Scientist: The target is deazaflavin-dependent nitroreductase from Actinomycetota.

Target sequence: MVSDHAYARFSSSLGARGLRLAGRFNVAVYRLSRGRLMSKVGRAPVLLLTTTGRRSGQPRTAPLLYLDDGGRFVVIGSNAGNPRAAAWALNLRADPDAEVEIRGRRQRVRARVASGAERDELWRRMNEQYAGFEDYRARTSRDIPVLVLDPV

Starting binder: MAERYVKLFKEIFELAKEASSENADVSKYDRKYSFLIGPEYFEEFLKLLGKNEKLLKEFEEIVSKPEYDKEIIKEMEKFFDELEEYAKQQ

Modelled complex:
């Protein structure tokens, strides 16, 4: 198993299109296996996030590393360091209501962007699970959002 | 070898079908296949697909579907059969 930093480097090398295709295949495997496969990277667990497409109005699902913070789910909109924001992050800006799927169990959530001291603490905790987020930050000039997904 | 990466992704898909059973013994998947597929394997897999526009489009269409019923599973099986044959020619 490669280090978090090596994983991050390879993820970034895929580019936005490659990352999207890889994500879709991983979602297919995750769902077909009922969350038994493709459910973590190192110590960092994976959820499926379904947002409403801001242009199409259609549901869009992506696999994300997350932190379980007392029943709230924290995700980072790094898009593996790509210069463009991840589609799901833009979708949440337009419609913060979403659904998470964890090991086949679905739950409604509402997204908010963490700021200030909260953001800094959650960023630190996310990096404790997966050190590659720092690699992604180093690759981009854009601010990387930290989002909290509150159960509704 | 190109064939090695095709075999790996096909194996993952077959294990997902096996793991779909409510009674599946998941303990054998824990360390090897519980992780997201390493991006280095996707890089090589996508390079192979990039050499064949037809197969790349088939892959994109299949993985973009919102549901994974018996028909989509059959489409993925056919895709892997075609990809295996293409990989032998490389």
């Amino acid at each position: 198993m490669v280090s978090d930093h090596a994983y991050a480097r390879f993820s970034s090398s895929l580019g936005a299109r490659g990352l999207r295709l890889a994500g879709r295949f991983n979602v297919a495997v995750y769902r077909l296996s009922r969350g038994r496969l493709m459910s973590k990277v190192g110590r960092a667990p994976v959820l499926l996030l379904t947002t409403t497409g801001r242009r199409s109005g259609q549901p869009r699902t992506a696999p994300l590393l997350y932190l379980d913070d007392g029943g709230r789910f924290v995700v980072i909109g790094s898009n593996a360091g790509n210069p463009r924001a991840a589609a799901w992050a833009l979708n949440l800006r337009a419609d913060p209501d979403a659904e998470v799927e964890i090991r086949g169990r679905r739950q409604r959530v509402r997204a908010r962007v963490a700021s200030g001291a909260e953001r800094d603490e959650l960023w630190r905790r996310m990096n404790e699970q997966y050190a590659g987020f720092e690699d992604y930050r180093a690759r981009t000039s854009r601010d990387i959002p930290v989002l909290v997904l509150d159960p509704v | 070898m190109a064939e090695r990466y095709v075999k790996l992704f096909k194996e993952i898909f077959e294990l997902a079908k096996e793991a779909s059973s409510e009674n599946a013994d998941v303990s054998k998947y824990d360390r090897k296949y519980s992780f997201l597929i390493g991006p280095e394997y996707f890089e090589e897999f996508l390079k192979l697909l990039g050499k064949n526009e037809k197969l790349l489009k088939e892959f994109e269409e299949i993985v973009s579907k919102p549901e994974y019923d018996k028909e989509i599973i059959k489409e993925m099986e056919k895709f892997f059969d075609e990809l295996e044959e293409y990989a032998k020619q490389q």

All structures and changes in binding here are computed, not measured.

The first candidate makes p.Phe9Glu and p.Ser64Pro in the binder. Phe9 rests against target Phe25, and Ser64 hydrogen-bonds to target Arg24. What happens?

Colleague: Computed binding drops sharply, with no reliable pose. A charge in a hydrophobic contact or a proline in a helix could each be responsible. We keep the starting design.

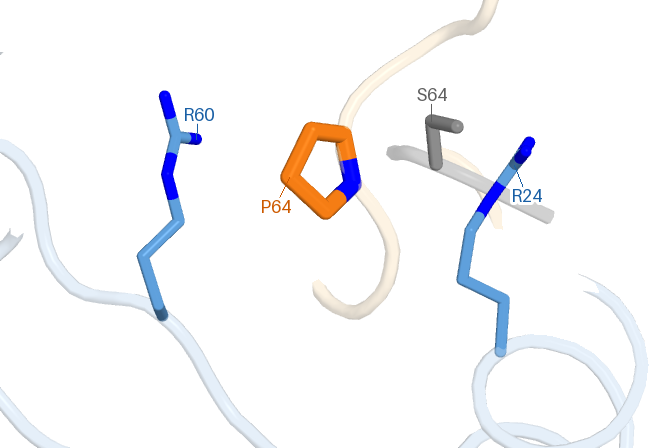
p.Ser64Pro near target Arg24 and Arg60, with the old side chain gray, the new one orange and target residues blue. Each close-up shows one of several predicted models, with close polar atoms joined by dashes; the description keeps to bonds found in a majority of the models.

Scientist: What about p.Ala16Ile, p.Lys17Phe and p.Leu36Gly? Ala16 touches target Val29 and Leu32, and Lys17 also meets Leu32. Leu36 sits among target Asn26, Met38, Val41 and Val46, its backbone bonded to Lys40.

Colleague: This is expected to be a much weaker binder, and no trustworthy pose emerges. Glycine may leave a cavity, or the bulkier helix residues may crowd the target.

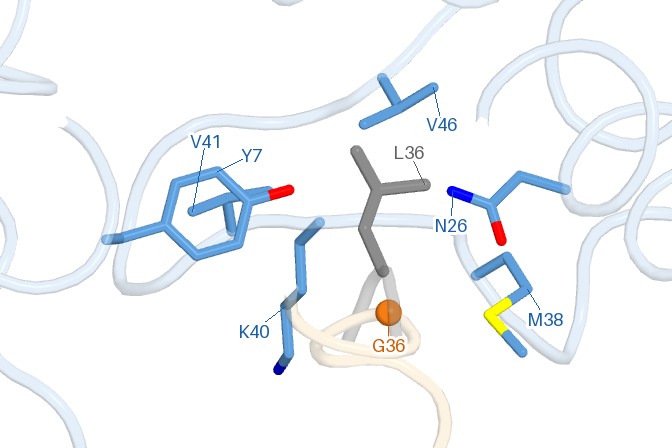
p.Leu36Gly with target Asn26, Met38, Lys40, Val41 and Val46.

Scientist: And p.Ser20Gly with p.Leu56Glu? Ser20 contacts target Leu32, while Leu56 only grazes target Arg17 and Leu21.

Colleague: A predicted gain makes this the best design so far. Gly20 forms a backbone hydrogen bond to target Arg34, and Glu56 a salt bridge with target Arg17. Closer backbone approach and charge pairing could both contribute.

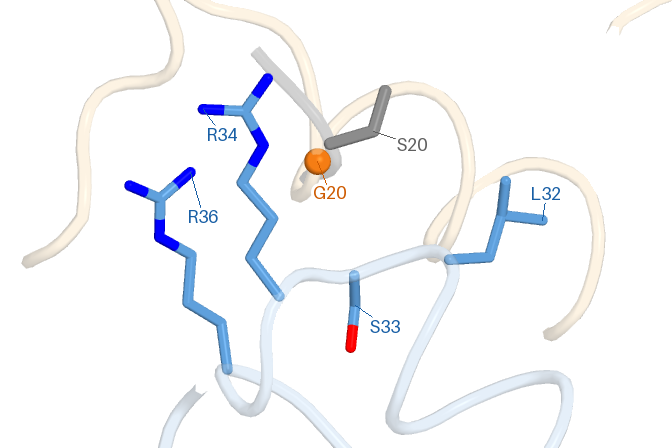
p.Ser20Gly beside target Leu32, Ser33, Arg34 and Arg36.

Scientist: On that background, take p.Ala24Gly, p.Gly50Glu and p.Val63Thr. Ala24 brushes target Arg36, Gly50 has no lasting contact, and Val63 lies against target Arg24 and Phe25.

Colleague: Computed binding goes up, so these substitutions join the best design so far. Gly24 makes no lasting contact, Glu50 skims target Arg17, and Thr63 keeps Arg24. Binder Glu22 gains backbone bonds to target Arg34 and Arg36, perhaps through a more flexible loop, but no single substitution can be credited.

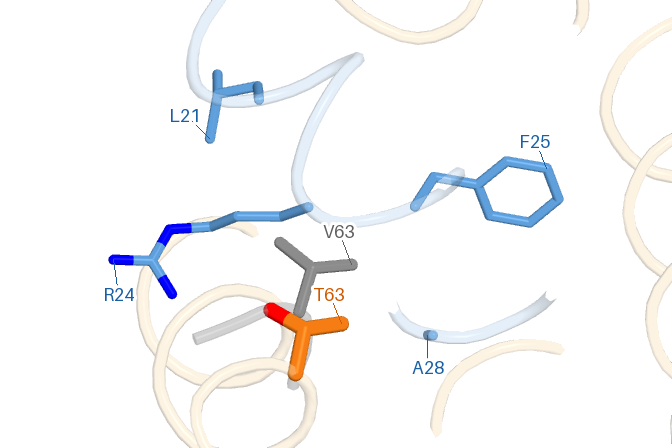
p.Val63Thr near target Leu21, Arg24, Phe25 and Ala28.

Scientist: Next come p.Ile12Leu, p.Phe13Met and p.Gly38Lys. Ile12 meets target Phe25, Val29 and Met38, Phe13 meets target Leu32, and Gly38 grazes target Tyr7.

Colleague: That candidate ranks far lower. Leu12 loses target Met38, Met13 keeps Leu32, and Lys38 finds no steady partner. Isoleucine's branching may suit this hydrophobic patch better than leucine's.

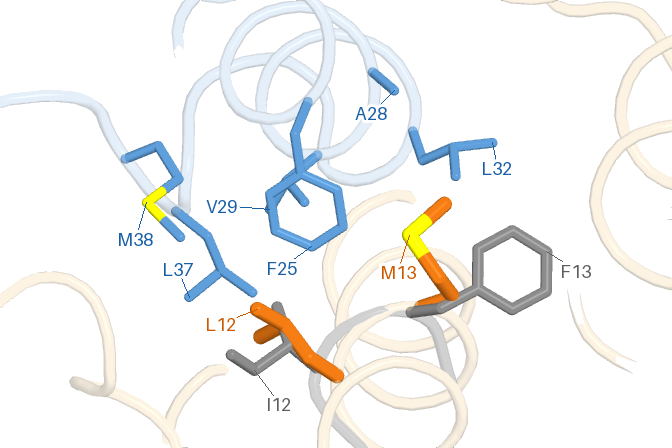
p.Ile12Leu and p.Phe13Met facing target Phe25, Val29, Leu32 and Met38.

Scientist: How do p.Phe35Met and p.Pro66Ala fare? Phe35 lies against target Met1, Lys40, Val41 and Gly42, and Pro66 has a backbone bond to target Arg106.

Colleague: They bring a predicted loss. Met35 trades those partners for target Tyr7, and Ala66 touches target Ala28 instead. The flat ring and the rigid proline may each help seat their loops.

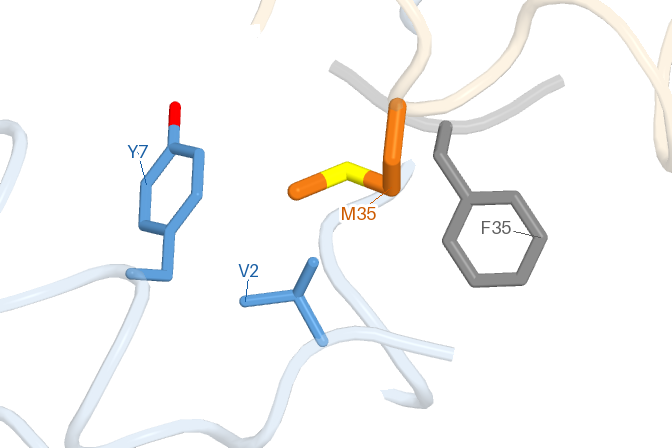
p.Phe35Met near target Val2 and Tyr7, with the old binder overlaid on the new pose.

Scientist: Consider p.Glu22Lys, p.Gly38Lys and p.Ser64Gln. Glu22's backbone bonds to target Arg34 and Arg36, while Gly38 and Ser64 now only brush target Tyr7 and Arg24, respectively.

Colleague: Computed binding is essentially unchanged, so the best design so far stays. Gln64 hydrogen-bonds to target Arg24 and the Thr61 backbone, Lys22 merely grazes Arg36, and Lys38 has no stable contact. Gains and losses may cancel, or these bonds may matter little.

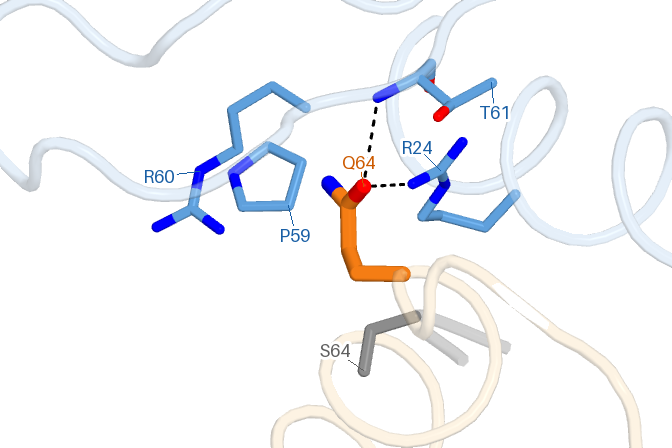
p.Ser64Gln with target Arg24, Pro59, Arg60 and Thr61.

Scientist: What of p.Ala16Glu and p.Asn23Gln? Ala16 sits against target Val29 and Leu32, and Asn23 skims target Arg34.

Colleague: The predicted loss is large. The pose shifts, with Glu16 forming salt bridges to target Arg34 and Arg36, and Gln23 brushing Arg36. Binder Ile12 leaves target Phe25, and binder Phe13 leaves target Leu32. A larger, charged residue probably cannot fit alanine's hydrophobic spot, whatever bridges it makes.

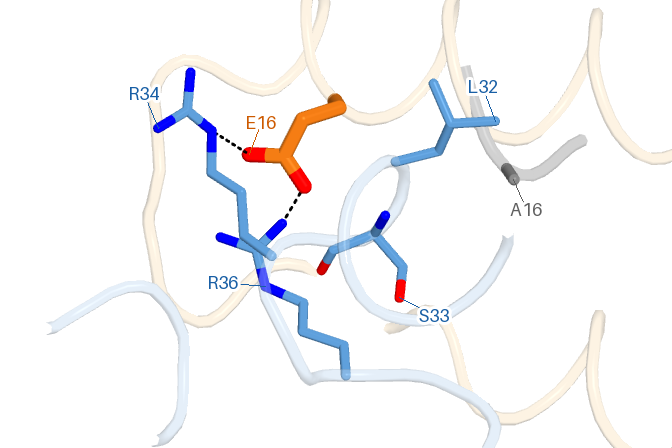
p.Ala16Glu near target Leu32, Arg34 and Arg36, with the old binder overlaid on the new pose.

Scientist: Suppose we take just p.Gly38Lys and p.Ser64Gln, replacing the light contacts with target Tyr7 and Arg24?

Colleague: It ranks about level and isn't adopted. Gln64 reaches target Arg24, Arg60 and the Thr61 backbone, while Lys38 stays unpartnered. Binder Glu22 loses its backbone bonds even though it is unchanged, which suggests they are dispensable.

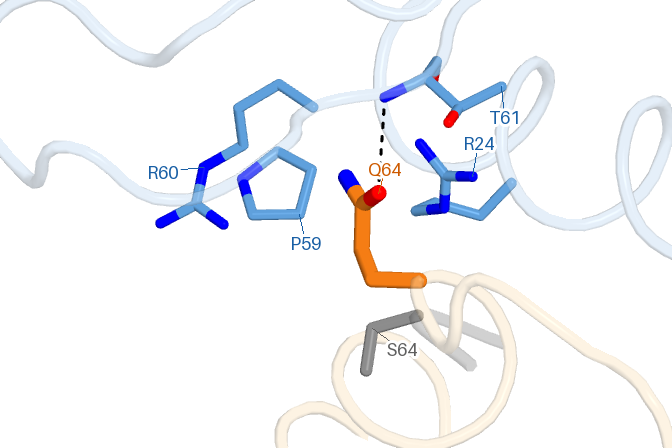
p.Ser64Gln alongside target Arg24, Pro59, Arg60 and Thr61.

Scientist: Now p.Ala19Gly, p.Lys65Asn and p.Tyr68Arg. Ala19 touches target Ser33 and Arg36, with a backbone bond to the latter. Lys65's backbone bonds to target Arg31, and Tyr68 covers target Ala28, Arg31 and Leu32.

Colleague: Computed binding goes down. Gly19 keeps only its backbone bond, and neither Asn65 nor Arg68 holds a contact. Lost methyl and ring packing may explain it, and arginine could be repelled by target Arg31.

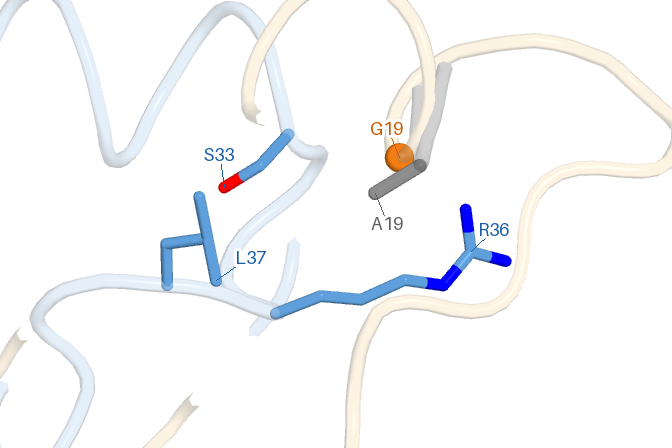
p.Ala19Gly next to target Ser33, Arg36 and Leu37.

Scientist: And p.Phe13Met, p.Pro39Lys and p.Ser64Gln? Phe13 meets target Leu32, Pro39 meets target Phe10, Ser11 and Leu14, and Ser64 grazes target Arg24.

Colleague: There is no clear predicted change, and we don't carry it forward. Met13 touches target Phe25 and Leu32, Lys39 keeps only Phe10, and Gln64 again reaches Arg24 and Thr61. With Met13 and Lys38 each tolerated in some combination, p.Ile12Leu becomes the likeliest cause of that earlier drop.

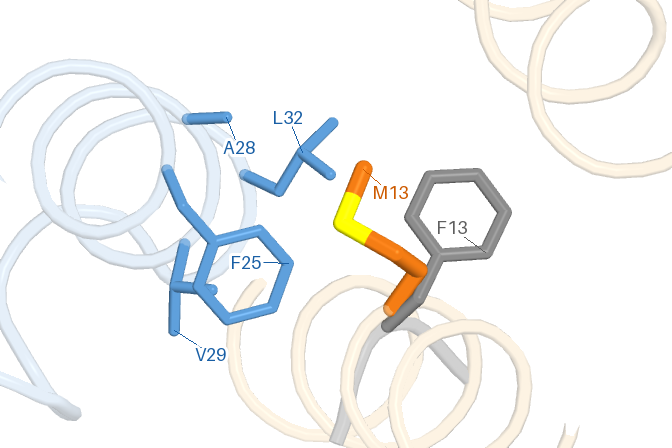
p.Phe13Met facing target Phe25, Ala28, Val29 and Leu32.

Scientist: What about p.Leu15Lys and p.Leu49Ile? Leu15 leans on target Leu37, and Leu49 brushes target Arg17 and Leu21.

Colleague: The result is expected to be a weaker binder. Lys15 hardly reaches Leu37, Ile49 has no steady contact, and binder Phe80 loses target Phe25. The Leu37 contact also disappears in candidates that rank level, so its loss alone doesn't explain this.

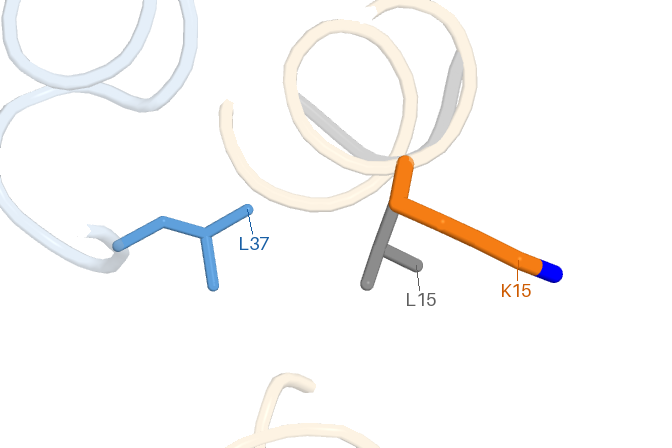
p.Leu15Lys beside target Leu37.

Scientist: Take p.Gly20Ala and p.Ser34Ala. Gly20's backbone bonds to target Arg34, and Ser34's to target Met38, Ser39 and Lys40.

Colleague: Computed binding falls steeply. Ala20 touches target Ser33 and Arg34, with a backbone bond to Arg36, but Ala34 loses its hold entirely. Serine may shape the loop for backbone pairing, and even a methyl at position 20 may alter the fit.

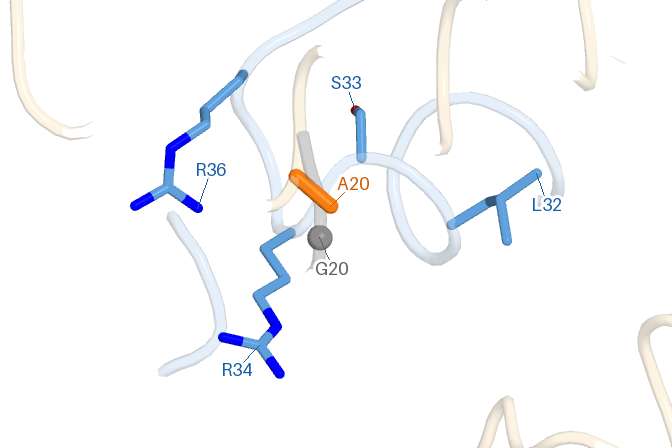
p.Gly20Ala near target Leu32, Ser33, Arg34 and Arg36.

Scientist: How about p.Leu15Ile, p.Ala16His and p.Tyr68Val? Leu15 contacts target Leu37, Ala16 contacts target Val29 and Leu32, and Tyr68 spans target Ala28, Arg31 and Leu32.

Colleague: This ranks much lower. Ile15 keeps Leu37, and His16 bonds to the Leu32 backbone but loses Val29. Val68 no longer reaches Ala28. Every enlargement at position 16 accompanies a large predicted loss, suggesting tight space, though none comes alone.

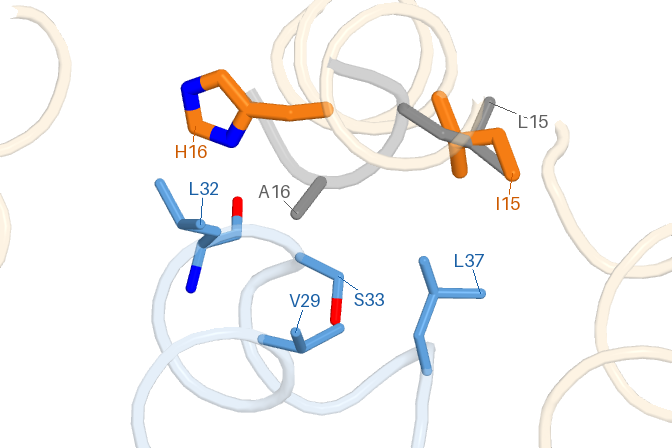
p.Ala16His and p.Leu15Ile with target Val29, Leu32, Ser33 and Leu37.

Scientist: And p.Ala19Asp, p.Ile37Gln and p.Phe59Trp? Ala19 meets target Ser33 and Arg36, Ile37 meets target Met38, and Phe59 lies against target Leu21, Arg24 and Phe25.

Colleague: They give a large predicted loss. Asp19 loses its contacts, Gln37 only skims target Met1 and Tyr7, and Trp59 keeps Phe25 but swaps its other partners for Ala28. Polar groups at nonpolar contacts, or an oversized ring, are plausible causes.

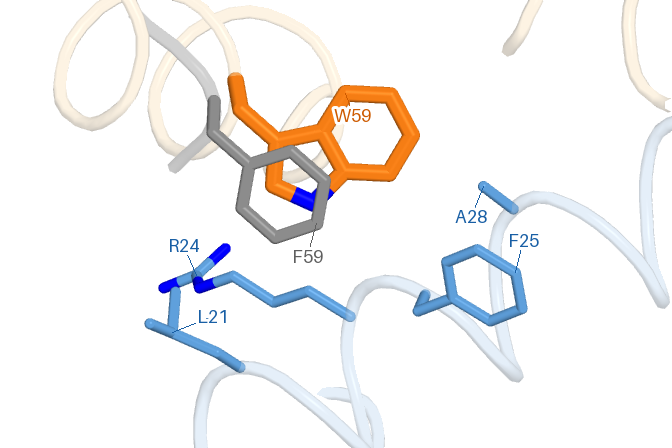
p.Phe59Trp among target Leu21, Arg24, Phe25 and Ala28.

Scientist: Which design comes out best overall?

Colleague: The one carrying p.Ser20Gly, p.Ala24Gly, p.Gly50Glu, p.Leu56Glu and p.Val63Thr. It is expected to be a much stronger binder than the starting design, and its modelled interface is confident.

Final sequence: MAERYVKLFKEIFELAKEAGSENGDVSKYDRKYSFLIGPEYFEEFLKLLEKNEKLEKEFEEITSKPEYDKEIIKEMEKFFDELEEYAKQQ

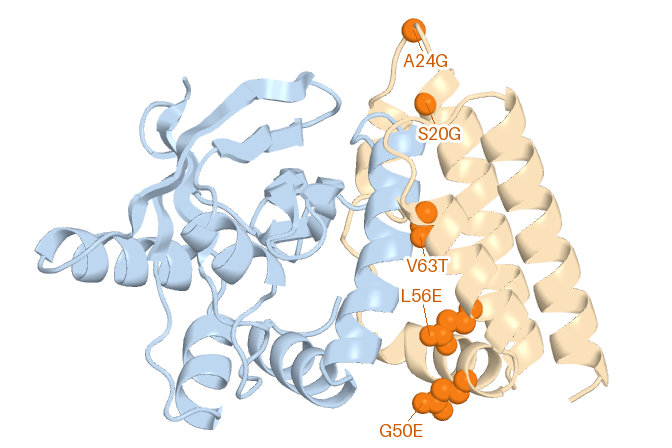
The whole final complex, with the target pale blue, the binder pale orange and side chains that differ from the start as orange spheres.

Scientist: So what does this target want from a binder?

Colleague: The predictions favor close hydrophobic packing around target Phe25, Val29, Leu32 and Met38, supplied by binder Phe9, Ile12, Ile37, Phe59 and Tyr68. They favor small residues at binder positions 16, 19 and 20, namely alanine, alanine and glycine. Binder Ser34, Phe35 and Leu36 provide backbone pairing and packing along the target loop from Met38 to Gly42. At the edge, a glutamate like binder Glu56 suits target Arg17, and binder positions 22, 38 and 64 tolerate some polar or charged replacements.

Since the substitutions come in groups, these preferences are inferences. They argue against bulk at position 16, charges in the hydrophobic patch, helix-breaking prolines, and trading snug packing for extra hydrogen bonds or salt bridges.